The target was the chemotaxis protein CheW from Catenovulum agarivorans.

Target sequence: MNKWVAFLINDTRYCCNIQQIKEVIPYSACNPFPGSNEYAEGILNIRGEIITIISGEKLLCDKNITQQNNILIIENDRQERIGLTVDKVDRIVEFDPAEIDTGVDTTSPNTTWVIGTINDANDLTVVVDFADLAAQQSSEVE

Starting nanobody (VHH), numbered sequentially rather than by an antibody scheme: QVQLQESGGGLVQPGGSLRLSCAASGTNIEIYNMGWYRQAPGKERELVASIDLHDNIKYAESVEGRFTISRDNVKNTLYLQMNSLKPEDTAMYYCRDVDGDSWGQGTQVTVSS

In silico complex, binder last:
């Protein structure tokens, strides 16, 4: 089943395959962690696990102006986890990866994580792949 | 604003069954880790069952095999089917996003002979 979690950052709609998302939680203010990368907001203790939280707006839009209401807990195949703040999670949508338009024309300022777009009922949705996000954005695992 | 409304409680004899419902508005429950909690008189609220966006389900040991959590994403409704009810299951039952801070009014389940 091809399910995707749709979310909003700075009026842009994104989606990520549900297999990359461990869970969605309400936003919580992070404990600051100085000296981490430019996207890091800090860390959170989530049920005994310390998880690095990064700003989705900075990562995908190179901005820091909107209020975030959710954190996506992204998990890779090695169970490495990172939290990504987003403005709001919308819903789960279903489409085949073959429907993704893999052209270079996207509205996202940062295209590092973008694999394409999909047109869903007059809304252009930017499709992202976060498979490597936790490994690339975290200096320490365990 | 998220609102959750529990229903389906009542008085039932031991061994009986009930189905609880939790109608949600203001959010899509399919994206969250949703749970049923209960609070017996003089006790703290405890998680009874949960289901997440991946359909991973957890049960408290005391109810496993007797209770079934499910959801209907079209109706945006969470369910708890309770079979083989025991007096120990008597409590006020609540539904909630496990990671949230909102509580509904609850629905009373009373199991007595």
């Amino acid at each position: 089943m091809n399910k995707w979690v749709a979310f909003l950052i700075n009026d842009t709609r994104y989606c990520c395959n549900i297999q990359q998302i461990k869970e969605v939680i309400p936003y919580s203010a992070c404990n600051p962690f100085p000296g981490s990368n430019e996207y890091a907001e800090g860390i959170l203790n989530i049920r005994g696990e310390i998880i690095t939280i990064i700003s989705g707006e900075k990562l995908l839009c190179d901005k820091n102006i909107t209020q975030q209401n959710n954190i996506l807990i992204i998990e890779n195949d090695r169970q490495e986890r990172i939290g990504l703040t987003v403005d709001k999670v919308d819903r789960i949508v279903e489409f085949d990866p073959a429907e993704i338009d893999t052209g270079v024309d996207t509205t996202s300022p940062n295209t590092t994580w973008v694999i394409g777009t999909i047109n869903d009922a007059n809304d252009l949705t930017v499709v992202v792949d976060f498979a490597d996000l936790a490994a690339q954005q975290s200096s320490e695992v365990e | 604003q998220v609102q959750l409304q529990e229903s389906g409680g009542g008085l039932v004899q031991p061994g009986g069954s009930l189905r609880l419902s939790c109608a949600a508005s203001g959010t899509n429950i399919e994206i969250y880790n949703m749970g049923w909690y209960r609070q017996a008189p003089g006790k703290e609220r405890e998680l009874v069952a949960s289901i997440d966006l991946h359909d991973n389900i957890k049960y408290a040991e005391s109810v496993e095999g007797r209770f079934t959590i499910s959801r209907d994403n079209v109706k945006n409704t969470l369910y708890l089917q309770m079979n083989s009810l025991k007096p120990e299951d008597t409590a006020m039952y609540y539904c909630r996003d496990v990671d949230g801070d909102s509580w509904g009014q609850g629905t009373q389940v009373t199991v007595s002979s």

All structures and binding outcomes here were predictions from modelled interfaces, not measurements.

The first trial made two mutations in the binder's CDR1, Ile31 to Val and Tyr32 to Phe. Predicted affinity rose relative to the starting design. Val31 lay against target Val89, Arg91 and Ile92, as isoleucine had, and Phe32 took over the tyrosine's contact with target Val24. Both side chains became slightly smaller while keeping the same partners, so the contacts did not explain the gain, and neither mutation could be credited alone. The pair was carried forward.

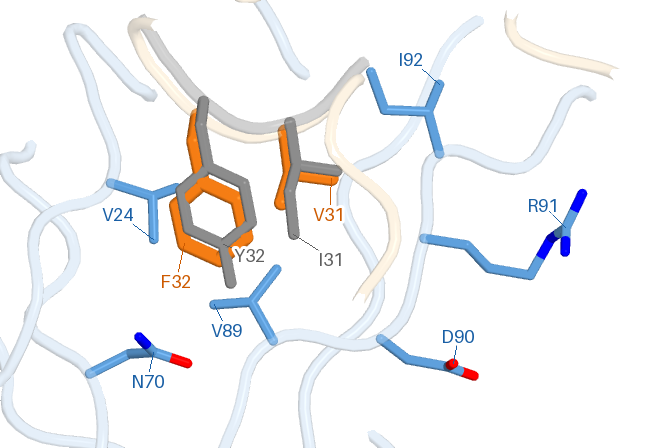
Ile31 to Val and Tyr32 to Phe near target Val24, Val89, Arg91 and Ile92, with old side chains in gray, new ones in orange and target residues in blue. Dashes in these pictures mark polar contacts in a single prediction; the text follows the consensus of the predictions, so the two can differ.

The second trial changed Asp97 to Glu in CDR3. This binder was predicted to engage the target about as tightly as the best design so far. Either acid rested against target Pro26, whose ring offers no charged partner, and an extra methylene apparently made little difference there. Asp97 stayed.

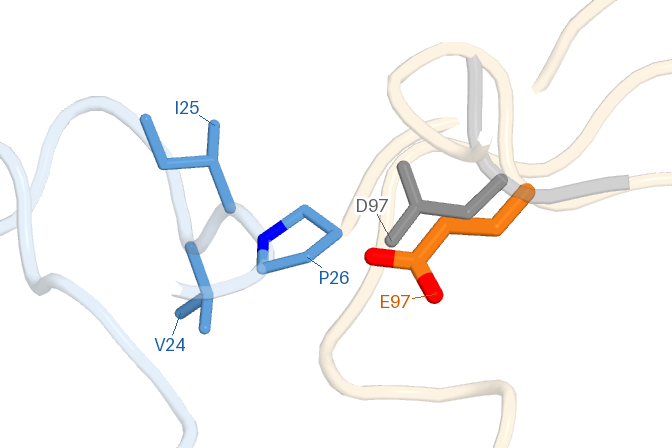
Asp97 to Glu beside target Val24, Ile25 and Pro26.

With Val31 to Gln in the third trial, the binder's modelled hold on the target loosened greatly. Glutamine formed a hydrogen bond to the backbone of target Val89 and still touched Val89 and Ile92, but no longer Arg91. Binder Glu30 also lost its hydrogen bond to the backbone of Ile92, and binder Asp97 left Pro26. The longer, polar side chain probably fitted this largely nonpolar spot poorly, disturbing more than its new bond repaid. Val31 was retained.

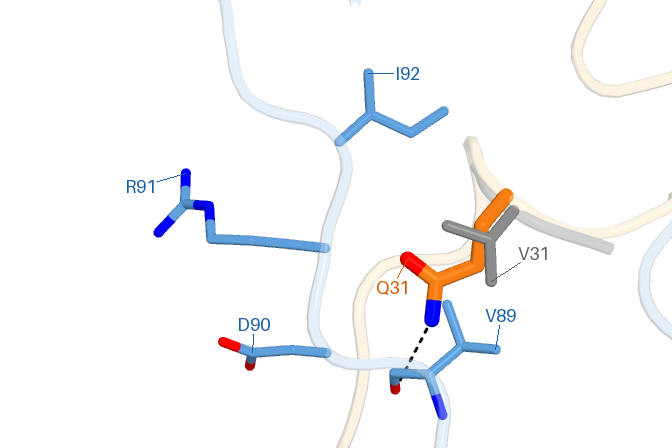
Val31 to Gln alongside target Val89, Asp90, Arg91 and Ile92.

The fourth trial combined Glu30 to Ser with Phe32 to His in CDR1, and the pair was predicted to be highly detrimental to binding. Glu30 had both leaned on target Ile92 and hydrogen-bonded to its backbone, whereas the short serine hardly reached it. His32, smaller and more polar than phenylalanine, gave up Val24 and found no stable partner. In CDR3, Asp97 parted from target Pro26, and Asp99 lost both its contact with target Ile25 and its salt bridge to Arg47. Either mutation could have been responsible, and both were dropped.

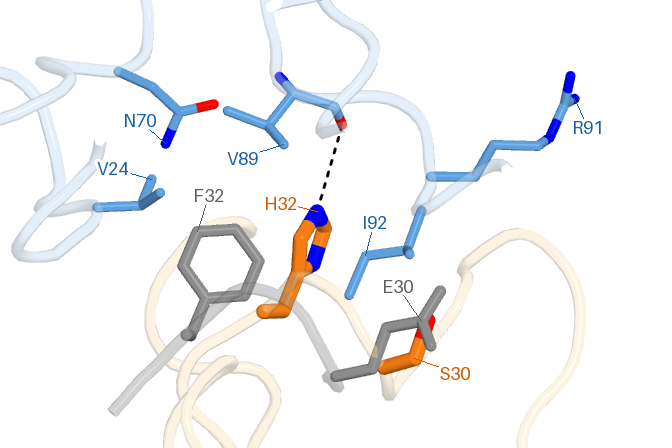
Glu30 to Ser and Phe32 to His, shown with target Val24, Asn70, Val89, Arg91 and Ile92.

When Leu53 to Phe was introduced into CDR2 in the fifth trial, predicted binding declined steeply. Leucine had sat against target Ile18. The ring kept that contact and spread across Ile21, Lys22, Glu23 and Val24, while binder His54 gained a hydrogen bond to the backbone of Lys22. These added contacts did not account for the decline, though the ring may have been too bulky to sit comfortably. Leu53 remained.

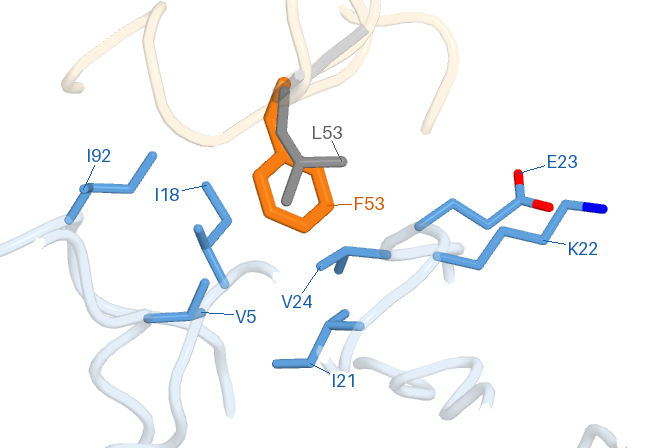
Leu53 to Phe among target Ile18, Ile21, Lys22, Glu23 and Val24.

The sixth trial paired Asn28 to Phe in CDR1 with Gly100 to Arg in CDR3. Computed affinity fell far below that of the best design so far. Asn28 had hydrogen-bonded to the backbone of target Asp90, and phenylalanine merely lay against that residue. Arg100 settled on target Pro26, which glycine had only grazed, and binder Val31 reached Val24. However, binder Asp97 lost Pro26, and Asp99 lost Ile25 and the salt bridge to Arg47. The missing hydrogen bond and a disturbed CDR3 were both plausible causes, and neither mutation was kept.

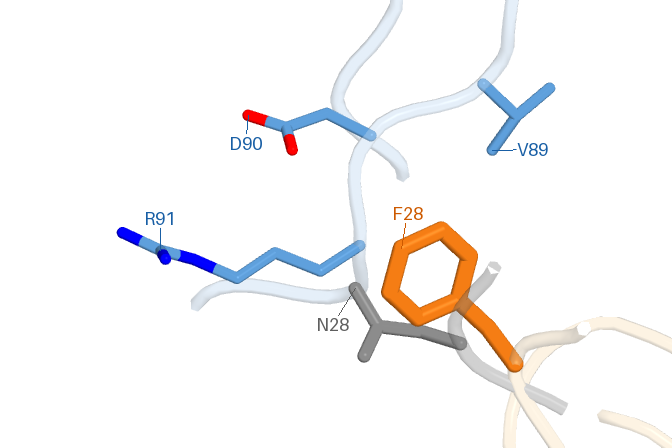
Asn28 to Phe next to target Val89, Asp90 and Arg91.

In the seventh trial, the binder bearing Asp97 to Ile was predicted to engage the target more tightly than the best design so far. Isoleucine met the same target residue, Pro26, and the gain came even though binder Val31 lost contact with Ile92 and Asp99 with Ile25. Since the two acids had performed alike, the likely explanation was that the nonpolar proline ring suited a hydrocarbon neighbour better than a carboxylate. Ile97 was carried forward.

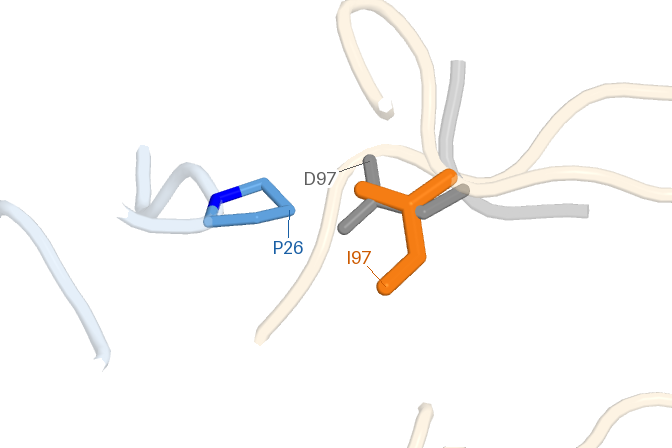
Asp97 to Ile beside target Pro26.

With Asp99 to Leu in CDR3, the eighth trial, the predicted hold on the target tightened. Aspartate had formed a salt bridge with target Arg47 but also sat near the like charge of Glu23. Leucine only brushed Glu23, Ile25, Pro26, Ile46 and Arg47, while binder Asn33 came to rest against Glu23. Because leucine made so little contact itself, relief of the repulsion probably mattered most, outweighing the lost salt bridge. Leu99 joined the best design so far.

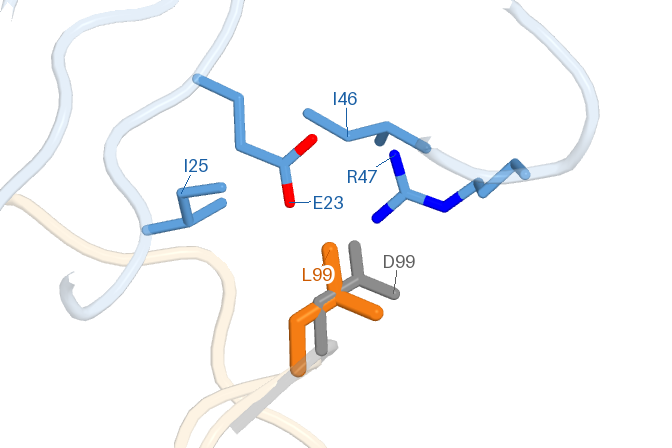
Asp99 to Leu near target Glu23, Ile25, Ile46 and Arg47.

The ninth trial changed Glu30 to Phe, which was predicted to harm binding severely. The ring scarcely touched target Ile92, and the hydrogen bond to that residue's backbone disappeared. Binder Val31 regained Ile92, but Asn28 lost its bond to the backbone of Asp90. Although isoleucine is hydrophobic, what this part of the target seemed to need was a polar partner for the backbone of its strand. Glu30 stayed.

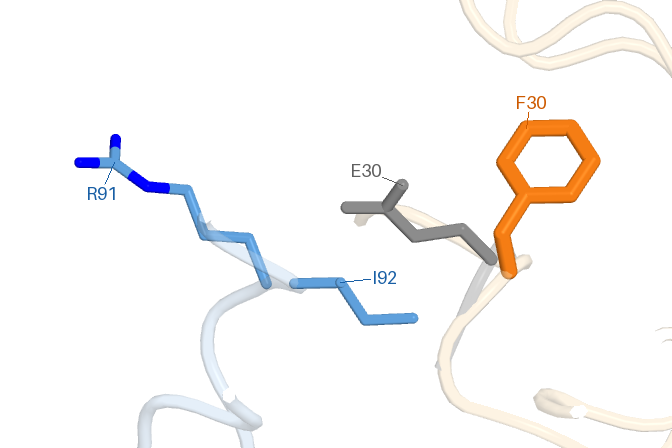
Glu30 to Phe by target Arg91 and Ile92.

When Leu53 to Pro was introduced in the tenth trial, modelled binding declined sharply. Leucine's contact with target Ile18 gave way to glancing touches on Ile18 and Ile92, and binder Asn33 came off Glu23. Proline has less reach and restricts the backbone, so it may have both left a gap and reshaped CDR2. It was not adopted.

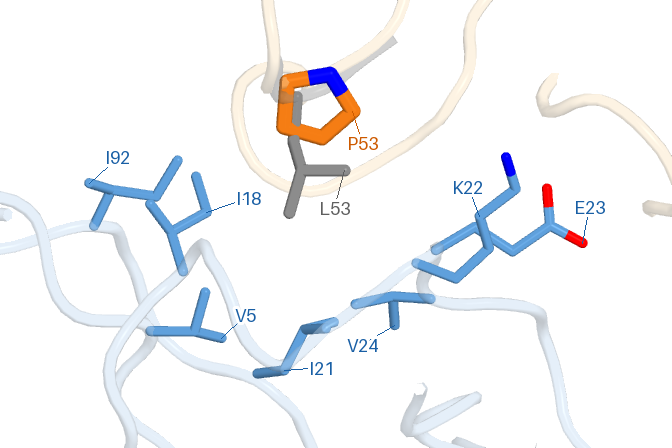
Leu53 to Pro, shown with target Ile18, Ile21, Val24 and Ile92.

The eleventh trial made Glu30 to Trp together with Val98 to Glu in CDR3. Predicted affinity fell by a wide margin. Tryptophan lay on target Ile92 without the backbone hydrogen bond. Glu98 skimmed Pro26 and Arg47 as valine had, but no longer Glu23. Binder Val31 picked up Ile92 and Phe32 picked up Ile25 and Pro26, while Asn28 lost its bond to Asp90 and Asn33 left Glu23. The loss of both CDR1 hydrogen bonds echoed Glu30 to Phe, although the new acid near target Glu23 could also have contributed. Both mutations were discarded.

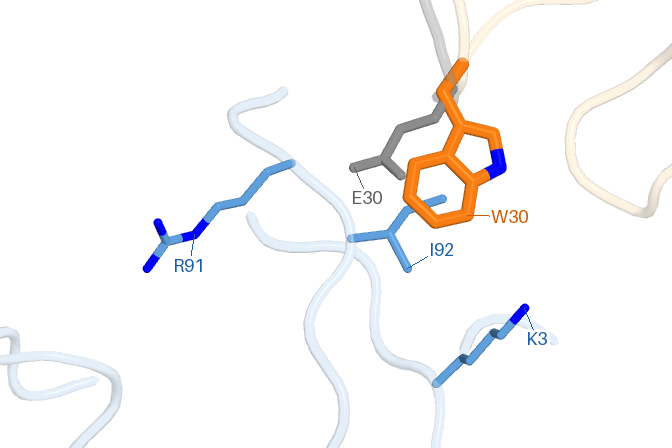
Glu30 to Trp near target Lys3, Arg91 and Ile92.

In the twelfth trial, the binder bearing Leu53 to Lys was predicted to engage the target far less tightly than the best design so far. The variant could not be placed reliably on the target, so its contacts were unknown. A charged side chain was presumably a poor substitute for leucine against the nonpolar target Ile18. Leu53 was kept.

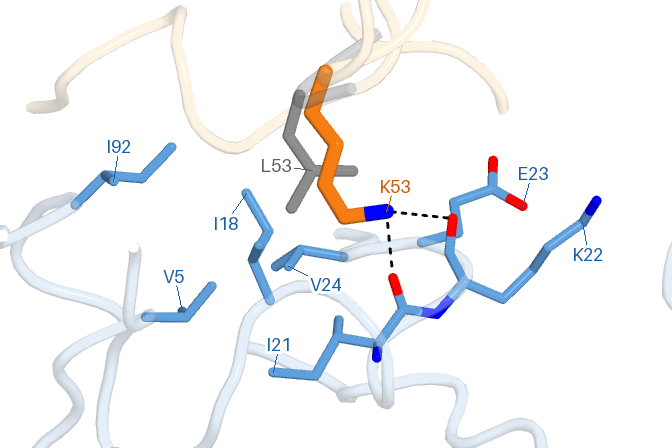
Leu53 to Lys beside target Ile18, Ile21, Lys22 and Glu23.

With Phe32 to Ile in the thirteenth trial, the computed hold on the target loosened. In the best design so far, Phe32 touched target Asn70 as well as Val24. Isoleucine kept Val24 but traded Asn70 for Pro26. Binder Val31 gained Val24 and Ile92, whereas Glu30 lost its hydrogen bond to Ile92 and Asn33 lost Glu23. Hydrophobicity alone seemed insufficient, and a broad ring may have seated CDR1 better than a branched chain. Phe32 remained.

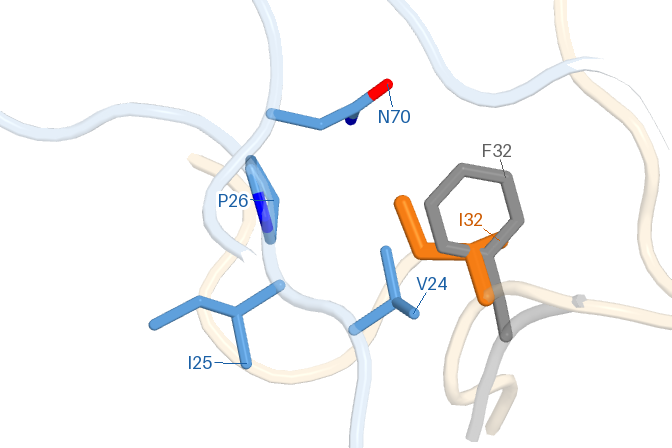
Phe32 to Ile among target Val24, Ile25, Pro26 and Asn70.

The fourteenth trial changed Val31 to Arg, a mutation predicted to be strongly detrimental to binding. Valine had nestled against target Val89 and Arg91, but the arginine variant gave no trustworthy bound arrangement. Like glutamine, arginine was probably too long and polar for the site, and it would also have brought a positive charge close to Arg91. Val31 stayed.

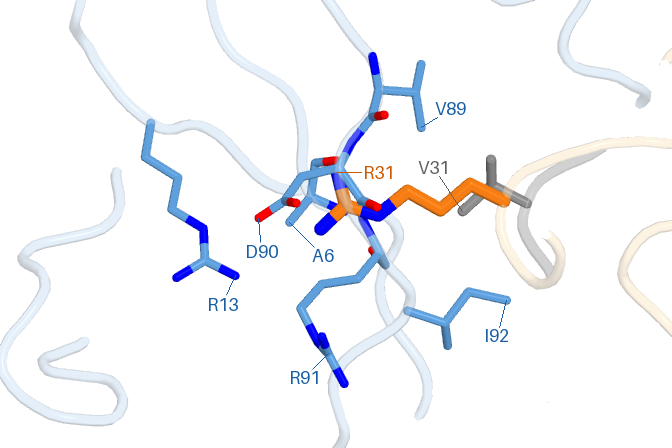
Val31 to Arg, laid onto the earlier design's pose, with target Arg13, Val89, Asp90, Arg91 and Ile92.

When Phe32 to Tyr was introduced in the fifteenth trial, predicted binding held about steady. The ring still lay on target Val24, and the contact with Asn70 became a hydrogen bond. That bond may only have offset the cost of taking the hydroxyl out of water. Phe32 was retained.

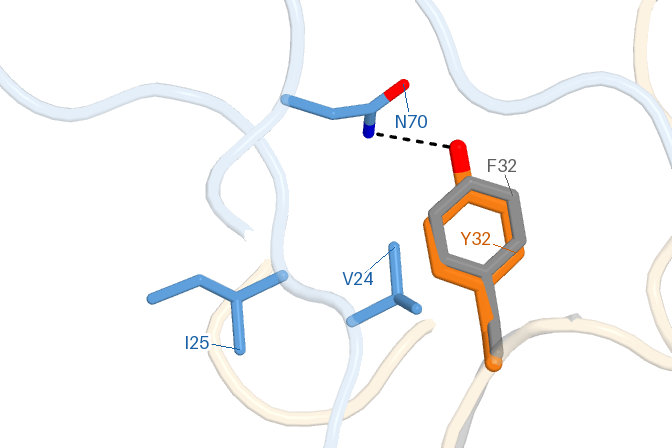
Phe32 to Tyr next to target Val24, Ile25 and Asn70.

The best design overall came from the eighth trial and carried Ile31 to Val, Tyr32 to Phe, Asp97 to Ile and Asp99 to Leu. It was predicted to bind far better than the starting design, with a confidently modelled interface.

Final sequence: QVQLQESGGGLVQPGGSLRLSCAASGTNIEVFNMGWYRQAPGKERELVASIDLHDNIKYAESVEGRFTISRDNVKNTLYLQMNSLKPEDTAMYYCRIVLGDSWGQGTQVTVSS

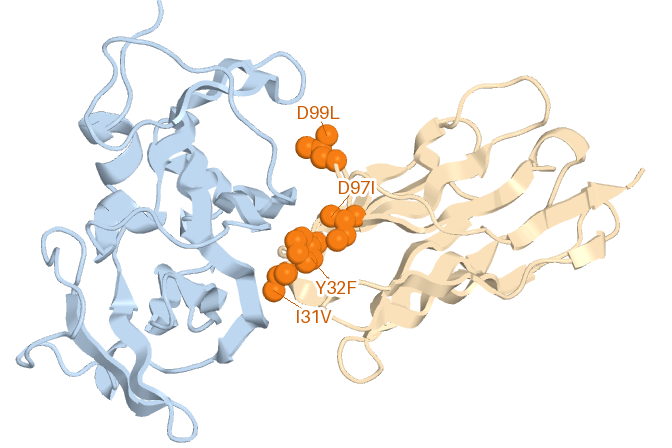
The whole final complex, with the target in pale blue, the binder in pale orange and the side chains that differ from the start as orange spheres.

The predictions favored a binder whose CDR1 hydrogen-bonded to the target's backbone, with Asn28 at Asp90 and Glu30 at Ile92. Next to these, they favored a compact aliphatic residue at binder position 31 against target Val89 and Arg91, and Phe or Tyr at position 32 against Val24 and Asn70. In CDR2, leucine at position 53 suited target Ile18 better than a larger, shorter or charged side chain did. Binder His54 also met Ile18 and bonded to the backbone of Ile21, and Asn33 touched Glu23, though neither was varied. In CDR3, the predictions preferred nonpolar residues to acids, with Ile97 on target Pro26 and Leu99 near Glu23, even at the price of a salt bridge to Arg47. They argued against replacing Glu30 with an aromatic residue, putting a long polar or positive side chain at position 31, giving up the ring at position 32, or treating extra contacts as a gain in themselves.